# Exploring a minibinder's interface with a WhiB family regulator

The starting design is an 88-residue minibinder that lays its first and third helices against a WhiB family transcriptional regulator from Streptomyces.

Target sequence: MTATDLAPWPRLTGSEPCRAPDADPEDWTGTLKQRAKGKEECLANCPEATRKQCLAWALDHPTSAGSGIWAGTSYSDRRRLRELRAAATD

Starting design: HEEEEEIEEEEIEEFIDQRGNWAGWIQFMIQNGIESFEAEIDGRTQTFTIEDIREIEKEASKVSKRAIKIQRAINKFFFMYLLRNMPQ

On helix 1, binder E11, E14 and D17 form salt bridges with target R35 and R79. On helix 3, binder F79, L82 and L83 meet a hydrophobic surface that includes target W9, W28, W57 and W70. All structures and outcomes here are computed predictions, untested by experiment. Each step modifies the current lead, the best design so far, and is judged against it.

1. The first substitution is F to M at position 78, where the binder's ring only grazes target S64. Does this make the modelled association less stable? No, it becomes more stable. Binder M78 and L82 both settle against S64, and binder N75 gains a hydrogen bond to the backbone of target S67. A flexible chain probably fits here more easily than a rigid ring. This variant becomes the current lead.

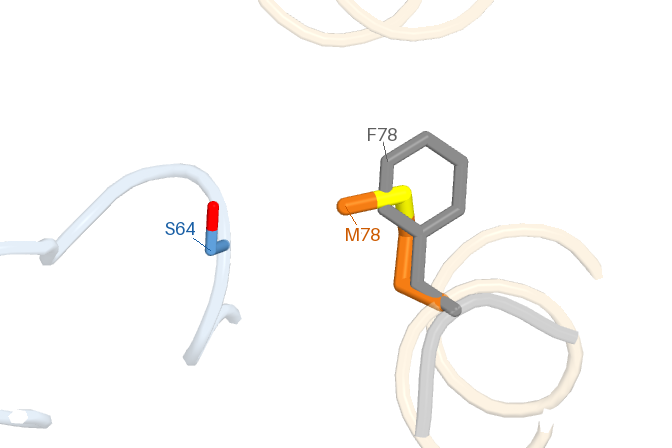
F to M at position 78 beside target S64, with the old side chain gray, the new one orange and target residues blue. In every panel, a dashed line is a polar contact in that particular model; the discussion ignores those that don't recur across predictions.

2. Binder K76 rests against target P25 and E26, forming a salt bridge with the latter. What is the verdict on K to R at position 76? It is predicted to be neutral. Arginine touches target P25 and T29 and preserves the salt bridge, so either positive side chain seems to serve. K76 stays.

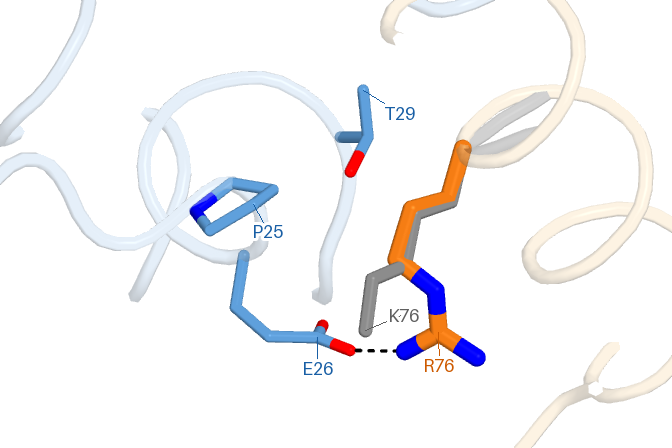
K to R at position 76, with target P25, E26 and T29.

3. Binder Q18, on helix 1, contacts target G66 and Y75 and hydrogen-bonds to the backbone of S67. Is Q to T at position 18 predicted to give a better binder? No, a worse one. Threonine retains only the Y75 contact, probably because it is too short to span the target's loop as glutamine does. Q18 stays.

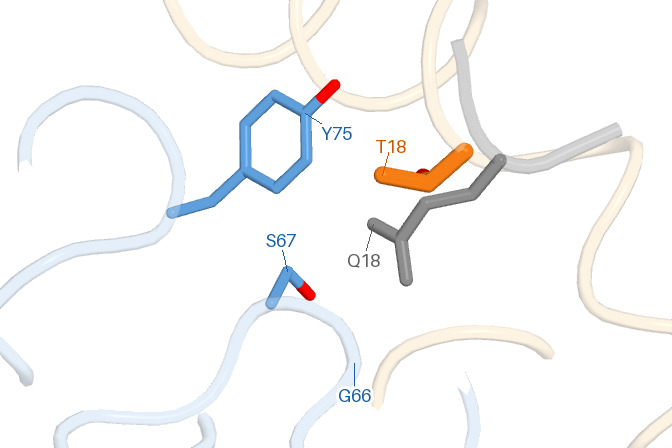
Q to T at position 18, with target G66, S67 and Y75.

4. Binder M80, on helix 3, leans on target P25. Were the binder to carry M to T at position 80, how would it fare? Likely on par with the current lead, which is retained. Threonine hardly reaches P25, suggesting that this contact contributes little.

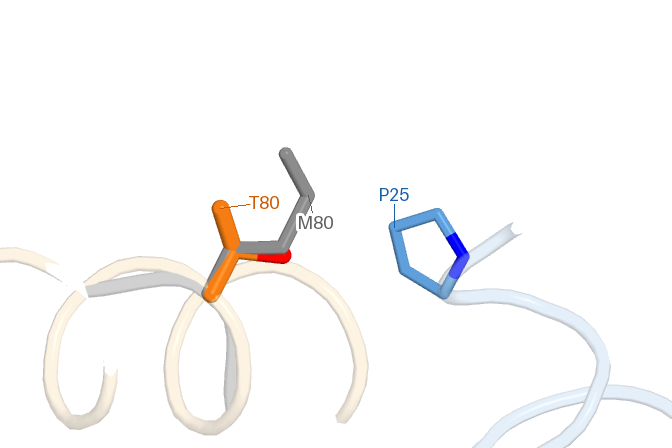
M to T at position 80, with target P25.

5. Binder F79 nestles among target C18, W28, T29 and W70. Does F to L at position 79 tighten the binder's hold? Seemingly not; its predicted grip loosens. Leucine keeps T29 and W70 but loses C18 and W28, and binder N75 loses its hydrogen bonds to target S67. The broad aromatic ring probably fills this site more completely, and it stays.

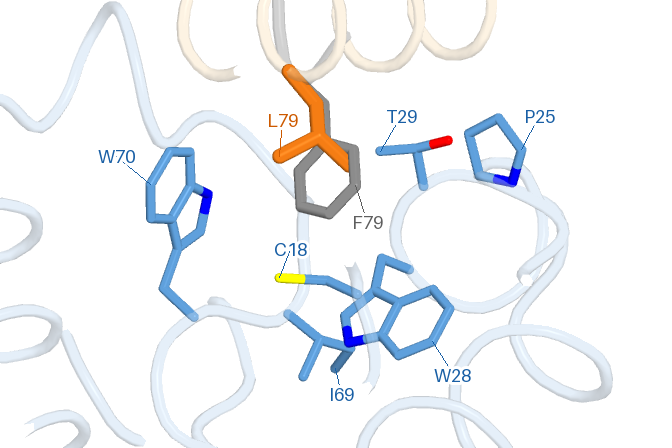
F to L at position 79, with target C18, W28, T29 and W70.

6. This step pairs E to K at position 13 with Q to F at position 88. Binder E13 has no lasting target contact, while the terminal Q88 hydrogen-bonds to target R19. Does the pair help, hurt or make no difference? In the prediction it hurts, and it is dropped. Binder K13 remains unengaged, and F88 lies against target L12, G14 and R19 without the hydrogen bond. Either that loss or the charge reversal could be responsible.

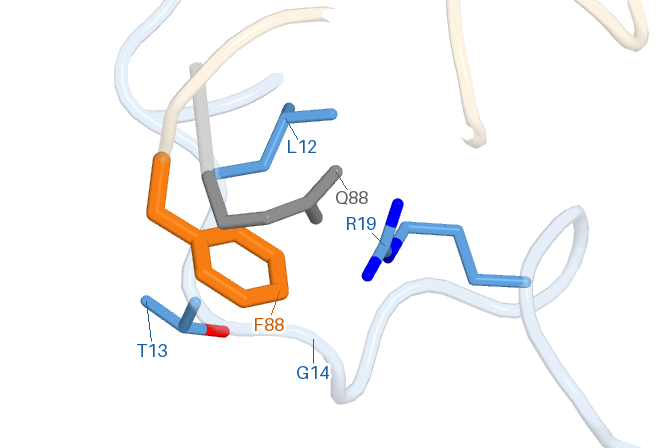
Q to F at position 88, with target L12, G14 and R19.

7. Binder R72, on helix 3, lies along target G30 and T31. Does R to M at position 72 make the association less stable? No, computed stability is about the same. Methionine covers the same residues, suggesting that a long side chain matters more here than charge. The current lead is unchanged.

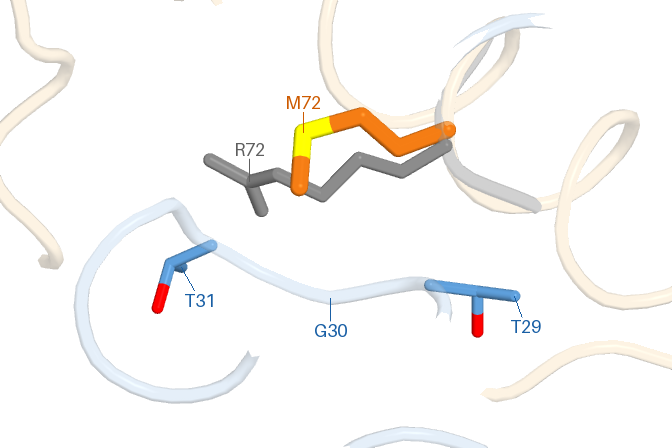
R to M at position 72, with target T29, G30 and T31.

8. F to L at position 79 returns, alongside L to W at position 83. Binder F79 contacts target C18, W28, T29 and W70, while binder L83 contacts target W9, C18 and R19. What is the verdict? The pair is predicted to be strongly detrimental and is dropped. L79 again loses C18 and W28. W83 touches C18 and makes a backbone hydrogen bond with R19, but loses W9. Since the setback exceeds that of L79 alone, the bulky tryptophan probably adds a penalty.

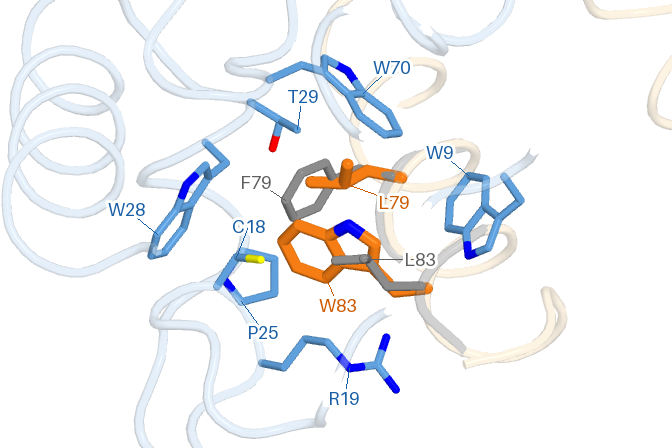
F to L at position 79 and L to W at position 83, with target W9, C18, R19, W28 and W70.

9. Next come N to F at position 21 and Q to H at position 71. Binder N21, on helix 1, touches target T63, and binder Q71 has no regular partner. Is this variant predicted to be the better binder? Yes. F21 spreads across target P62, T63, G66 and Y75, while H71 only brushes target S67. Binder E14 and Q18 also gain hydrogen bonds to the target's G66–S67 loop. The ring's wider coverage is a plausible cause, though neither substitution is tested alone. Both join M78 in the current lead.

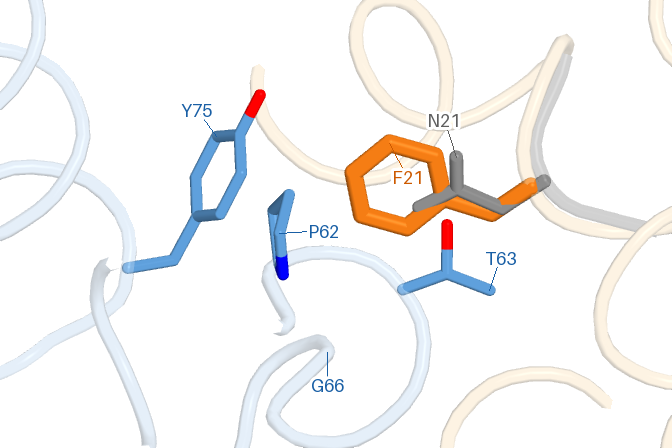
N to F at position 21, with target P62, T63, G66 and Y75.

10. Binder Q18 now touches target G66 and Y75 and hydrogen-bonds to G66 and S67, while binder D52, on helix 2, has no persistent target contact. How would a binder with Q to T at position 18 and D to E at position 52 fare? Likely worse than the current lead, which stands. T18 keeps Y75 and the S67 bond but loses G66, and E52 finds no partner. Shorter reach at position 18 fits step 3, although E52 may contribute.

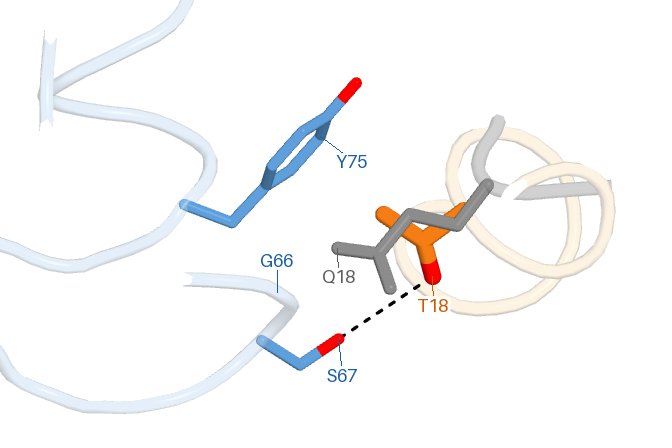
Q to T at position 18, with target G66, S67 and Y75.

11. Binder E11 touches target L32 and pairs with R35, while binder F21 covers target P62, T63, G66 and Y75. Do E to T at position 11 and F to L at position 21 give a tighter hold? Seemingly not; the modelled grip loosens greatly. T11 loses the salt bridge and scarcely reaches L32, and L21 gives up P62 and T63. Lost charge pairing and reduced coverage may both matter. Neither substitution is kept.

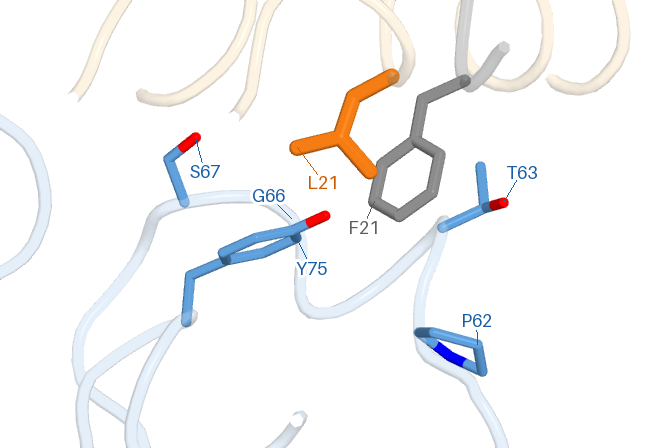
F to L at position 21, with target P62, T63, G66 and Y75.

12. Now D to E at position 52 comes alone, at a binder site outside the interface. Does it help, hurt or change nothing? It is predicted to hurt badly, so D52 stays. E52 still makes no lasting contact, yet binder F21 loses target P62 and T63, and binder Q18 loses its bond to target G66. The extra methylene might disturb the binder's fold, but the contacts do not reveal how.

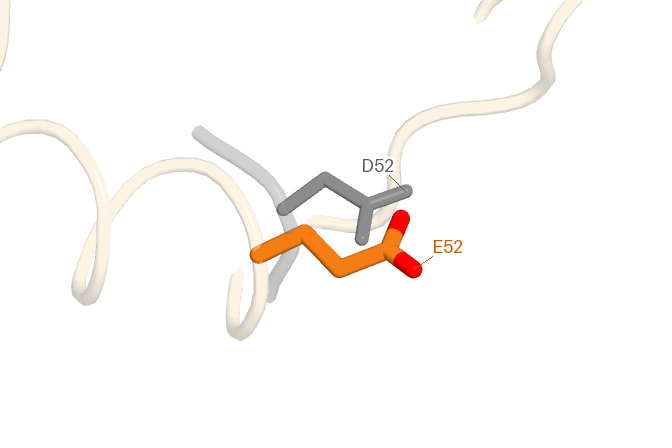
D to E at position 52, with no target residue near enough to show.

13. Binder D17 touches and hydrogen-bonds to target Y75 and forms a salt bridge with R79. Binder T45, on strand 2, has no steady partner. Do D to E at position 17 and T to E at position 45 destabilize the association? No, predicted stability is much the same. E17 preserves those interactions and also rests against R79, while E45 stays unengaged. Either acid appears to suit position 17, and the current lead remains.

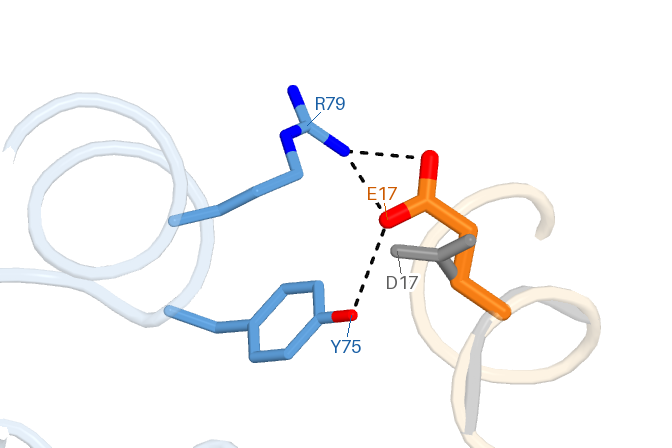
D to E at position 17, with target Y75 and R79.

14. Binder E8, in a loop, touches target L32, and binder R72 lies along target G30 and T31. What is the verdict on E to M at position 8 with R to S at position 72? The computed effect is strongly detrimental, and both are dropped. M8 still touches L32, but S72 loses both partners. Given methionine's acceptance in step 7, serine may simply be too short, although M8 cannot be ruled out.

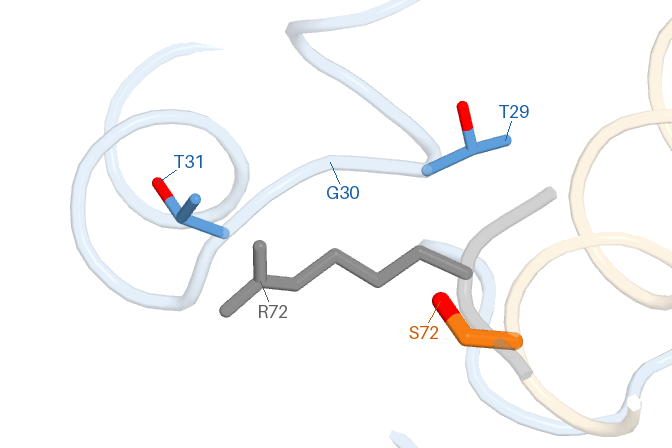
R to S at position 72, with target T29, G30 and T31.

15. Binder M78 sits against target S64. Is the variant with M to H at position 78 predicted to bind better? No, worse, so M78 stays. Histidine keeps the contact and adds a hydrogen bond to the S64 backbone, while binder L82 loses touch with S64. As with the original phenylalanine, a rigid ring may fit awkwardly here.

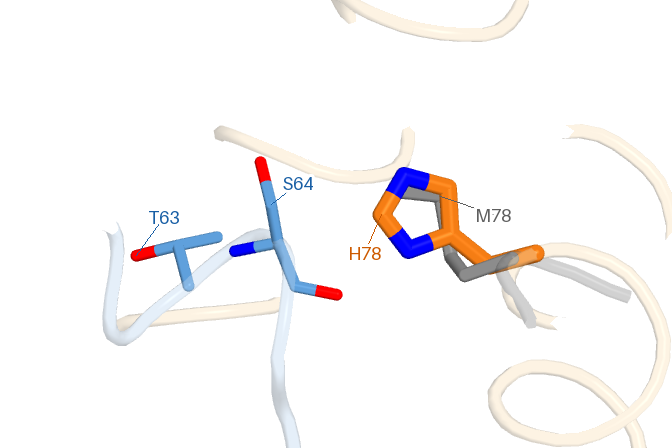
M to H at position 78, with target T63 and S64.

16. At the same contact with target S64, how would the binder fare with M to V at position 78? Likely on par with the current lead, which is kept. Valine still meets S64. Binder L82 again loses that residue, so this loss alone is unlikely to explain histidine's result. The position seems to prefer nonpolar side chains without rings.

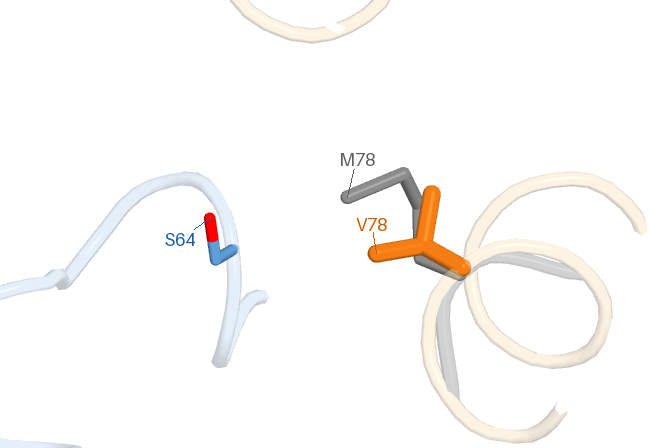
M to V at position 78, with target S64.

The best design overall comes from step 9 and carries F to M at position 78, N to F at position 21 and Q to H at position 71. It is predicted to be far better than the start, with a confidently modelled interface.

Final design: HEEEEEIEEEEIEEFIDQRGFWAGWIQFMIQNGIESFEAEIDGRTQTFTIEDIREIEKEASKVSKRAIKIHRAINKFMFMYLLRNMPQ

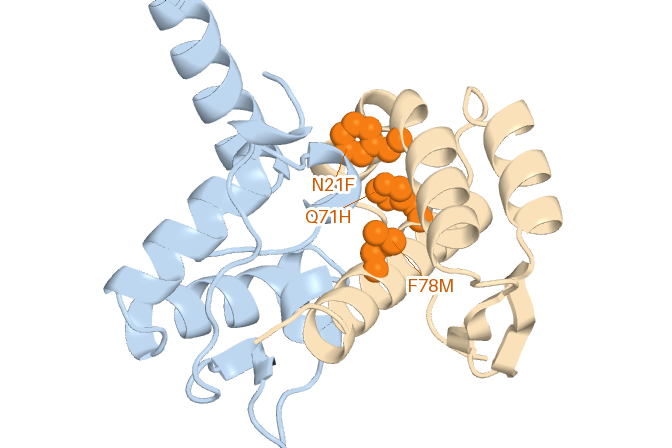
The final complex, with the target pale blue, the binder pale orange and the side chains that differ from the start as orange spheres.

On binder helix 1, the predictions favor acids at positions 11, 14 and 17 facing target R35 and R79, with either D or E at 17. They favor glutamine's reach at position 18 for hydrogen bonding to the target's G66–S67 loop. Phenylalanine at 21 appears to suit the patch around target P62, T63 and Y75, though that evidence comes from paired substitutions.

On helix 3, the predictions favor an aromatic ring at 79, with leucines retained at 82 and 83, against the target's tryptophans. They also favor methionine or valine at 78 and probably a long side chain at 72. Position 76 accepts either lysine or arginine opposite target E26, and position 80 tolerates threonine.

The modelled outcomes argue against shortening binder residues 18 or 79, placing a ring at 78 and, probably, enlarging 83 to tryptophan. They also favor keeping binder D52, since even a conservative substitution away from the target can weaken the predicted interface.